The target was a bacterial pyridoxamine 5'-phosphate oxidase N-terminal domain-containing protein.

Target sequence: MFTNILKSTLETAAAKALATNGPEGINVVPVSMIRVNENDIWLFDFFMDKTAKNAEAGEKAALTAWTDMVGVQIIAELQYVTSGSDFEEAVTWVKTQNASRVVKGLLILRPSKVYDISPGGAFSAEDLSF

Starting minibinder sequence: GLEEFLRALENLLAAIERNGQDSESAARIAEKIARAARERSDSLLDDPHELARVFASDENSLYFERFFDAYEEFVKSQ

Structure prediction before any mutation:
């Protein structure tokens, strides 16, 4: 279960980038929409191509989220789904956030490690626990 | 509004040209979108999504985001 400060940092971050690896090679994309669940993180394939193909391979991913000089890096297992109850819930939820966005796939991130990437430090170890 | 929407579309086409292979096909779809927008026509409903379905890529994802945000604002202003 994510701490409130970690959830807030992710949800309010001015910038987020997702790094993947897989059949398309190493790739990094900006991400704009995020949903932080109790035990995982949802990102959404609206306009991806190489990232989606890498996500289908199911290798680890890294998510960096930051505002100015405060941020975190999350190492996670990545799952990509295009059907099922999670996917249908994501489609419904995204419509409430932005009606014009079409969800091609749901990226489910299950964190294995979280790092403070802020110069001088901004988070305690307890803040980044999950 | 209309002007912001058309500017976002133009920026997206420029990005597709710089990074995409078939900018001529993208331009044809975009011409339909621009015409329908200037005429305030409902025929826009599928054209923006077709543009994304065919031309979206990791490299132009932010251009598509801005384009659809501008599209939504334009549609709301009708």
């Amino acid at each position: 279960m994510f701490t409130n400060i970690l959830k807030s940092t992710l949800e309010t971050a001015a910038a987020k980038a997702l790094a993947t690896n897989g059949p398309e090679g190493i790739n990094v994309v900006p991400v704009s929409m995020i949903r932080v669940n109790e035990n995982d993180i949802w990102l959404f394939d609206f306009f991806m191509d190489k990232t989606a193909k890498n996500a289908e391979a199911g290798e680890k991913a890294a998510l960096t989220a930051w505002t100015d000089m405060v941020g975190v890096q999350i190492i996670a297992e990545l799952q990509y789904v295009t059907s099922g109850s999670d996917f249908e819930e994501a489609v419904t939820w995204v419509k409430t956030q932005n009606a014009s966005r079409v969800v091609k796939g749901l990226l489910i991130l299950r964190p294995s490690k979280v790092y403070d990437i802020s110069p001088g430090g901004a988070f305690s170890a307890e803040d980044l626990s999950f | 509004g209309l002007e912001e929407f058309l500017r976002a579309l133009e920026n997206l086409l420029a990005a597709i040209e710089r990074n995409g292979q078939d900018s001529e096909s993208a331009a044809r779809i975009a011409e339909k979108i621009a015409r329908a927008a200037r005429e305030r026509s409902d025929s826009l409903l599928d054209d923006p999504h077709e543009l994304a379905r065919v031309f979206a890529s990791d490299e132009n994802s932010l251009y598509f985001e801005r384009f659809f945000d501008a599209y939504e604002e334009f549609v709301k202003s009708q």

All structures and effects on binding described here came from a prediction model, and none from laboratory measurement.

## Candidate 1: His49Gln

The His49Gln variant's predicted affinity sank far below that of the starting design, the running best at this point. The binder's His49, in helix 3, had only grazed the target's Ser100 and Val102. With glutamine, the model could not place the binder reliably, a larger effect than such light contact could explain.

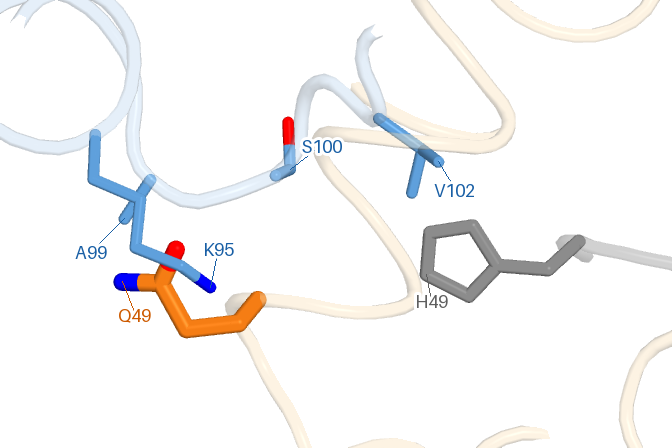
His49Gln laid onto the earlier pose near the target's Ala99, Ser100 and Val102, with the old side chain gray, the new one orange and target residues blue. In every panel, a dashed line is a polar contact in that particular model; some don't hold up in repeat predictions, and the text doesn't count them.

## Candidate 2: Ala56Gly

For Ala56Gly, predicted binding went sharply downward. The binder's Ala56, in the loop between helices 3 and 4, had rested against the target's Phe47, and the variant gave no trustworthy complex. Glycine removed a methyl group from that hydrophobic contact and may also have loosened the loop.

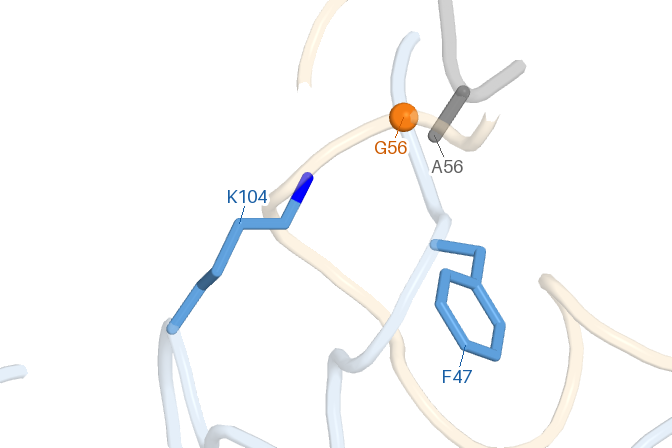
Ala56Gly laid onto the earlier pose, with the target's Phe47 and Lys104.

## Candidate 3: Ser61Ile

Modelled binding after Ser61Ile was far worse than that of the running best. The binder's Ser61, early in helix 4, had brushed the target's Pro30 and Phe47. Isoleucine might seem suited to such nonpolar neighbours, but this variant found no dependable binding position, and the contacts did not show why.

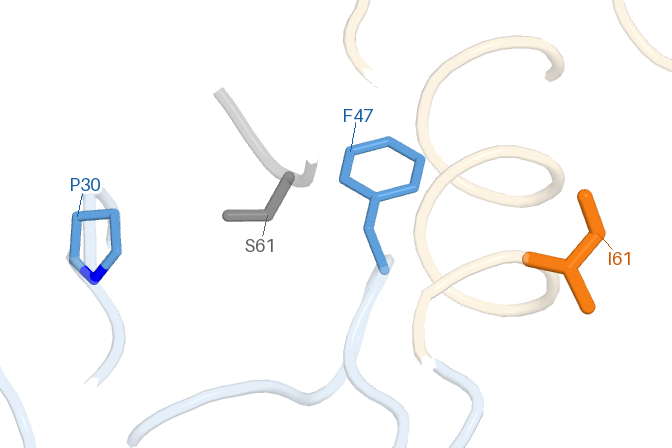
Ser61Ile laid onto the earlier pose, with the target's Pro30 and Phe47.

## Candidate 4: Glu73Arg

The computed verdict on Glu73Arg was a severely impaired binder. Glu73, in the binder's helix 4, had made no lasting contact with the target, yet the variant could not be docked with any certainty. Reversing a charge near the target's Arg101 may have been unfavourable, though no lost contact supported that guess.

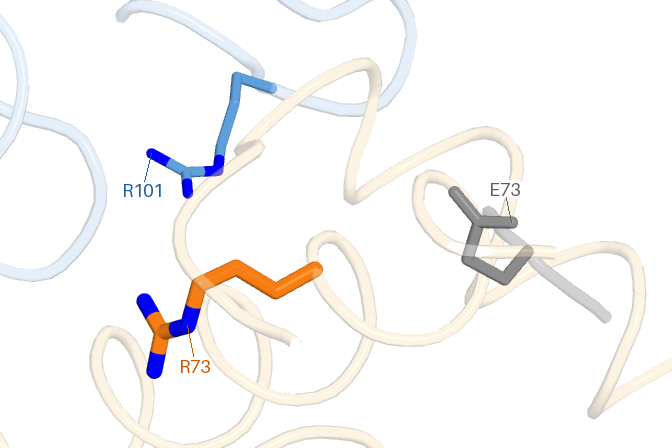
Glu73Arg laid onto the earlier pose, with the target's Arg101.

## Candidate 5: Asp69Tyr

With Asp69Tyr, predicted binding weakened greatly. From helix 4, the binder's Asp69 had hydrogen-bonded to the target's Asn98 and formed a salt bridge with its Arg101. The variant's placement was unreliable, plausibly because a bulky, neutral ring could not replace a carboxylate paired with arginine.

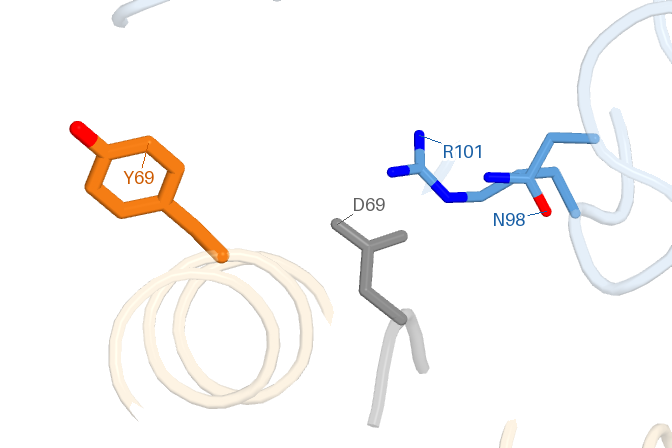
Asp69Tyr laid onto the earlier pose, with the target's Asn98 and Arg101.

## Candidate 6: Pro48Met

The Pro48Met variant's affinity probably rose above the running best, by the model's estimate. Neither residue at this position in the binder's helix 3 engaged the target consistently, but its neighbours gained contacts. The binder's Leu45 settled against the target's Ser100, while His49 hydrogen-bonded to the Ser100 backbone and leaned on the target's Val102.

Proline restricts the backbone, so replacing it may have let this part of the helix sit more snugly. The variant became the running best, and later candidates carried Pro48Met.

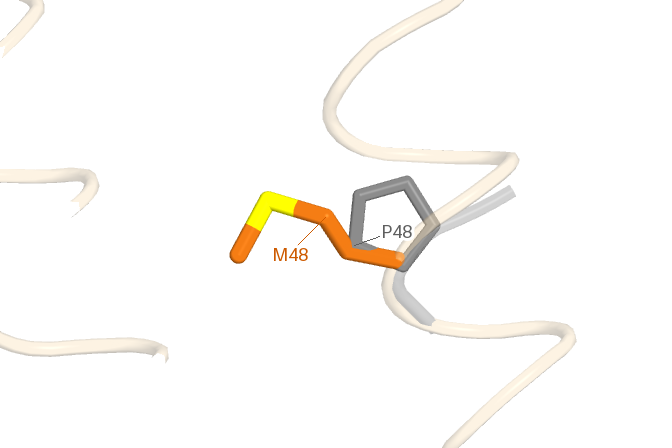
Pro48Met, with no target residue near enough to draw.

## Candidate 7: Asp58Tyr

For Asp58Tyr, the predicted direction was steeply downward. The binder's loop residue Asp58 had hydrogen-bonded to the target's Asn27 and Thr51 and to the backbone from Asp49 to Thr51, while nestling against Val29. Tyrosine held none of this, presumably being unable to fit a site suited to a small hydrogen-bond acceptor.

The binder's Ala56 and Ser57 also lost their hold on the target's Phe47. Its Glu59 picked up contacts with the target's Asn27, Val29 and Met48, but these did not compensate.

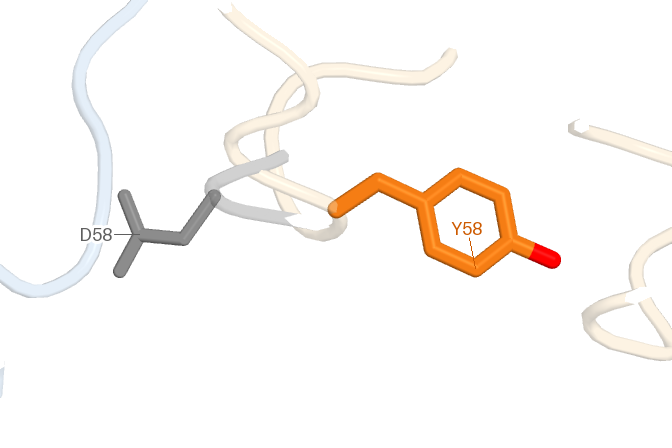
Asp58Tyr, with the old binder laid onto the new pose and no target residue near enough to draw.

## Candidate 8: Glu59Gln

After Glu59Gln, computed binding was much poorer than that of the running best. The binder's loop residue Glu59 had formed a salt bridge with the target's Lys50, despite lying near the like-charged Asp49. Glutamine, similar in size but neutral, kept no stable contact.

Backbone hydrogen bonds from the binder's Ser57 and Asp58 to the target's Phe47 and Asp49, respectively, also disappeared. The salt bridge had probably helped seat the whole loop.

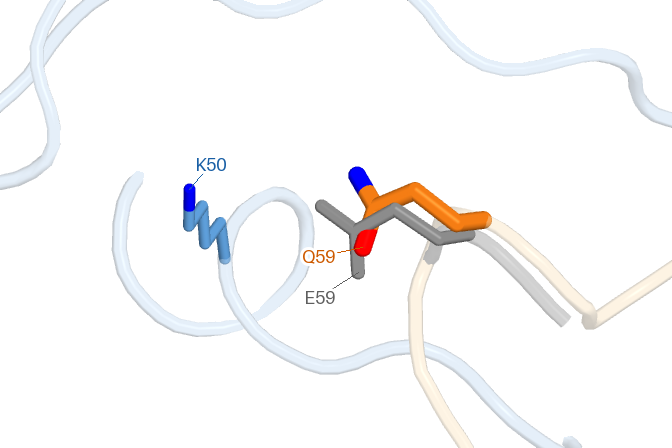
Glu59Gln, with the target's Lys50.

## Candidate 9: Lys32Arg

The model judged the Lys32Arg variant a roughly equivalent binder. Neither side chain at this position in the binder's helix 2 engaged the target, and the positive charge was conserved. The swap was not carried forward.

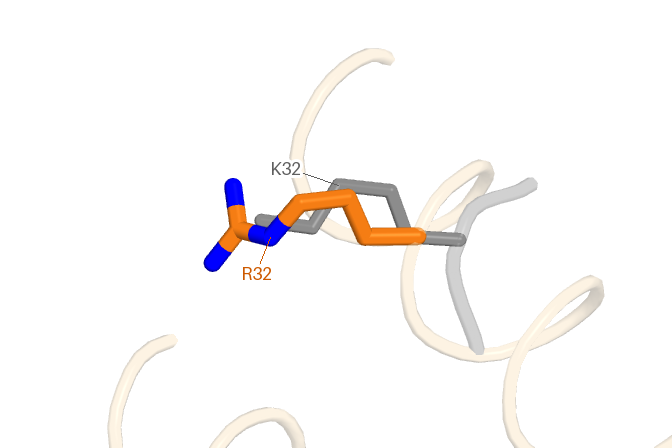
Lys32Arg, with no target residue close enough to show.

## Candidate 10: Ala52Ile

With Ala52Ile, binding was predicted to weaken. Both residues lay against the target's Phe47 from the binder's helix 3. The binder's Glu65 gained a salt bridge with the target's Arg101, but its Glu72 lost contact with the target's Asn98 and a hydrogen bond to the Ser100 backbone. The larger, branched side chain may have nudged the binder out of position.

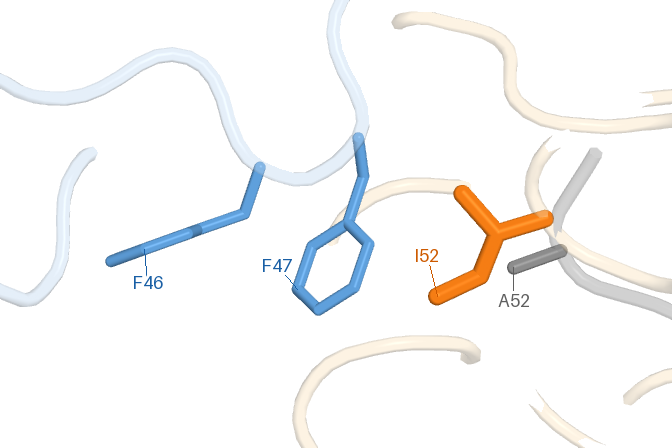
Ala52Ile, with the target's Phe46 and Phe47.

## Candidate 11: Asp58Gly

The Asp58Gly variant's expected affinity fell far below the running best. The binder's hydrogen bonds from this position to the target's Asn27 and Asp49 to Thr51 were gone, and glycine merely skimmed the target's Val29 and Phe47. Since removing the side chain was costly too, bulk alone was unlikely to explain the tyrosine result. The carboxylate itself seemed to matter.

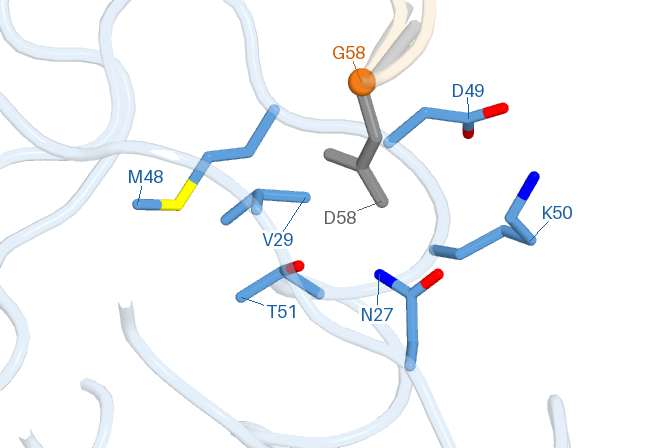
Asp58Gly, with the target's Asn27, Val29 and Met48 to Thr51.

## Candidate 12: Asn11Asp

For Asn11Asp, predicted binding moved in neither direction to any real degree. This position in the binder's helix 1 had no regular contact with the target before or after, so the added charge apparently mattered little. The running best kept Asn11.

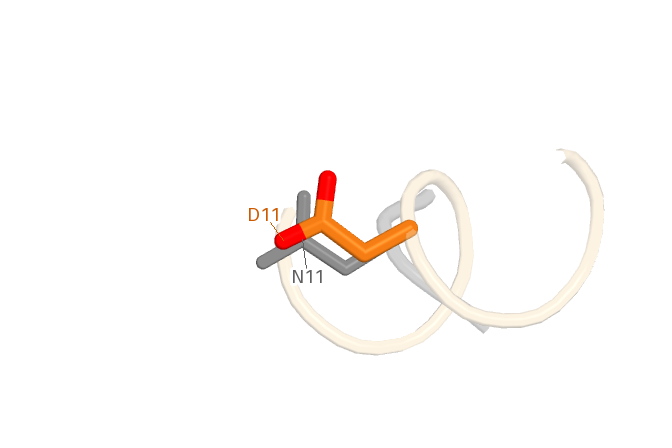
Asn11Asp, with no target residue within drawing range.

## Candidate 13: Asp58Pro

Predicted binding after Asp58Pro was far worse than that of the running best, and no credible complex emerged. Like tyrosine and glycine, proline lacked the carboxylate that the binder had presented to the target's Asn27 and Thr51. It also had no backbone NH to donate and may have distorted the loop.

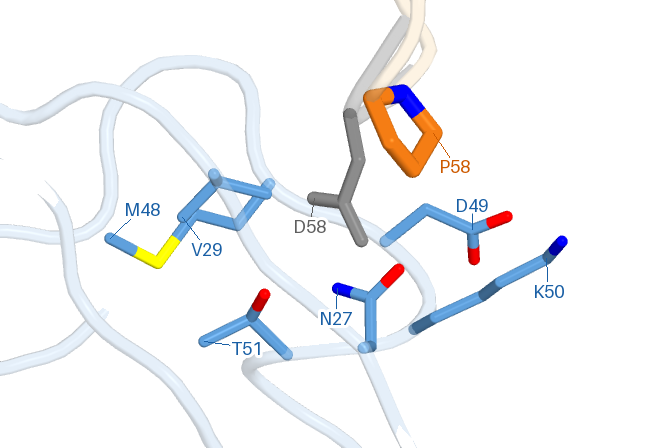
Asp58Pro, with the target's Asn27, Val29 and Met48 to Thr51.

## Candidate 14: Glu72Trp

Glu72Trp was predicted to give an impaired binder. In the running best, Glu72 of helix 4 lay against the target's Asn98 and Ser100, hydrogen-bonding to both the side chain and backbone of Ser100. Tryptophan touched the target's Asn98 and Ala99 but gave up Ser100 altogether. Its large ring may have fitted poorly beside that residue.

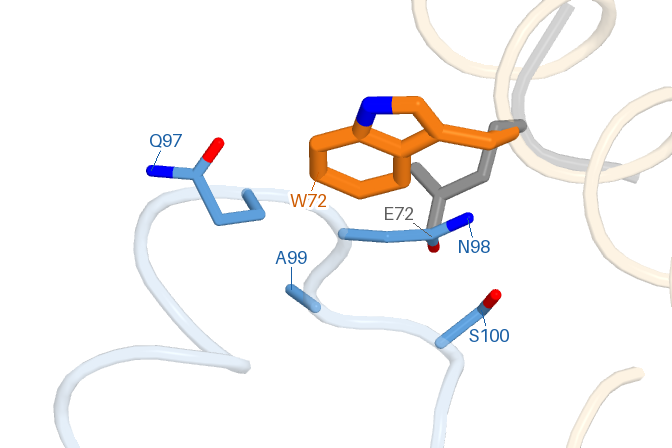
Glu72Trp, with the target's Gln97 to Ser100.

## Candidate 15: Glu72Leu

With Glu72Leu, modelled binding held about steady. Leucine lost the glutamate's hydrogen bonds and its contact with the target's Asn98, but still rested on the target's Ser100. Taken with the tryptophan result, this suggested that staying against Ser100 mattered more here than hydrogen-bonding to it. The running best kept Glu72.

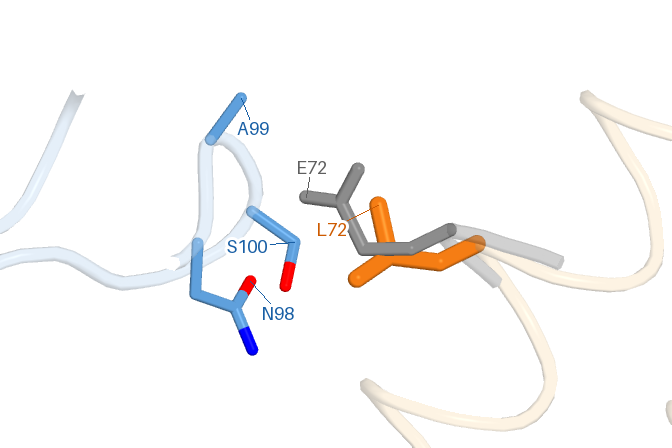
Glu72Leu, with the target's Asn98, Ala99 and Ser100.

## Candidate 16: Tyr71Leu

The Tyr71Leu variant's computed affinity probably dropped below the running best. The binder's Tyr71, in helix 4, had lain against the target's Ser100, whereas leucine scarcely reached it. The aromatic ring's length and broad face were the likely advantage.

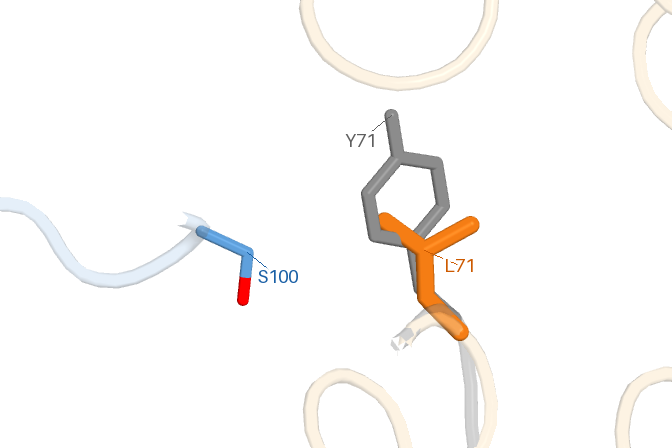
Tyr71Leu, with the target's Ser100.

## Candidate 17: Ser61Ile

For Ser61Ile, now made alongside Pro48Met, the predicted direction was upward. Where the binder's serine had only brushed the target's Pro30 and Phe47, isoleucine pressed against the target's Val29 and Phe47, presumably burying more nonpolar surface.

The same swap had fared very badly in the starting design, which differed only at binder position 48. The contacts gained with Pro48Met may have steadied the complex enough for isoleucine to help. This variant became the running best, with both swaps carried forward.

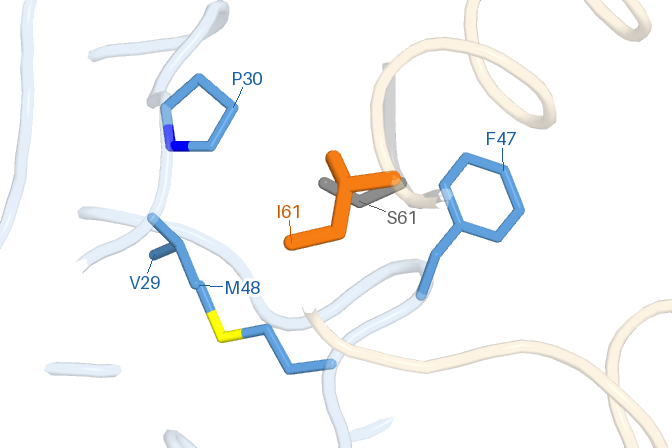
Ser61Ile, with the target's Val29, Pro30, Phe47 and Met48.

## Candidate 18: Glu59Asp

After Glu59Asp, expected binding was worse than that of the running best. Aspartate kept the charge but lost the salt bridge to the target's Lys50, probably because it was a methylene too short. The binder's Asp58 also lost its backbone hydrogen bond to the target's Asp49. Together with the glutamine result, this implied a need for both charge and reach.

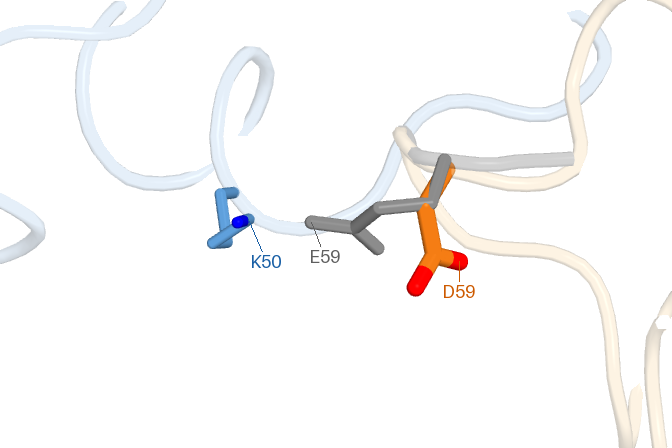
Glu59Asp, with the target's Lys50.

## Candidate 19: His49Phe

The prediction for His49Phe was a badly impaired binder. Phenylalanine still lay against the target's Val102 but could not make histidine's hydrogen bond to the Ser100 backbone. Farther off, the binder's Ser57 lost its backbone bond to the target's Phe47, and its Asp58 no longer sat snugly against the target's Thr51.

Glutamine had also done poorly here, albeit in the starting design, so the position may need histidine's combination of a flat ring and polar atoms.

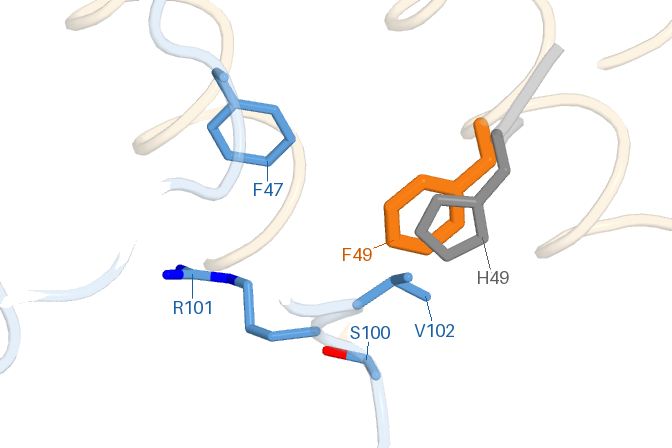
His49Phe, with the target's Phe47, Ser100, Arg101 and Val102.

## The resulting design and the target's preferences

The best design overall carried Pro48Met and Ser61Ile. It was predicted to bind far better than the starting design, and its interface was modelled with confidence.

Final sequence: GLEEFLRALENLLAAIERNGQDSESAARIAEKIARAARERSDSLLDDMHELARVFASDENILYFERFFDAYEEFVKSQ

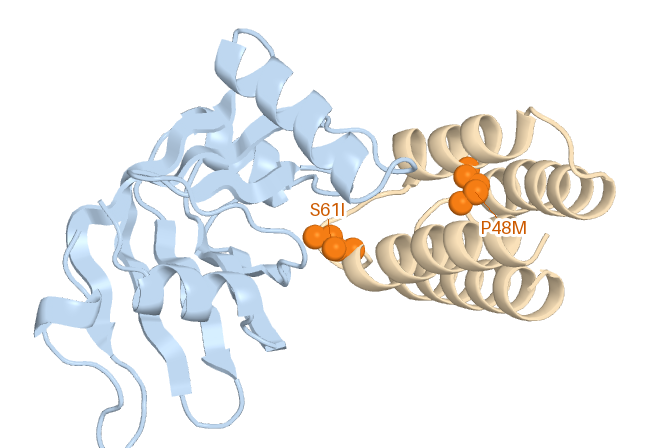
The final complex, with the target pale blue, the binder pale orange and the side chains that differ from the start as orange spheres.

The predictions favoured a hydrophobic surround for the target's Phe47, supplied by the binder's Ala52, Ala56, Ile61, Phe64 and Phe68, with Leu62 on the target's neighbouring Pro30. Size mattered: alanine beat isoleucine at binder position 52 and glycine at 56, while isoleucine at 61 helped only with Met48 in place of proline.

They also favoured precisely placed acids. The binder's Asp58 anchored the loop to the target's Asn27 and Asp49 to Thr51, and tolerated none of the replacements tried. Its Glu59 reached the target's Lys50, and its Asp69 paired with the target's Arg101. The binder's Ser57 backbone bond to the target's Phe47 and its Glu65 hydrogen bond to the target's Ser32 completed this polar network.

Around the target's Ser100 and Val102, the preferred binder had Leu45 in contact, histidine at 49, tyrosine at 71, and a medium-sized glutamate or leucine at 72. The changes to avoid, by these predictions, were removing the interface carboxylates at binder positions 58, 59 and 69, shortening Glu59, adding bulk at 52 or 72, and putting arginine at 73.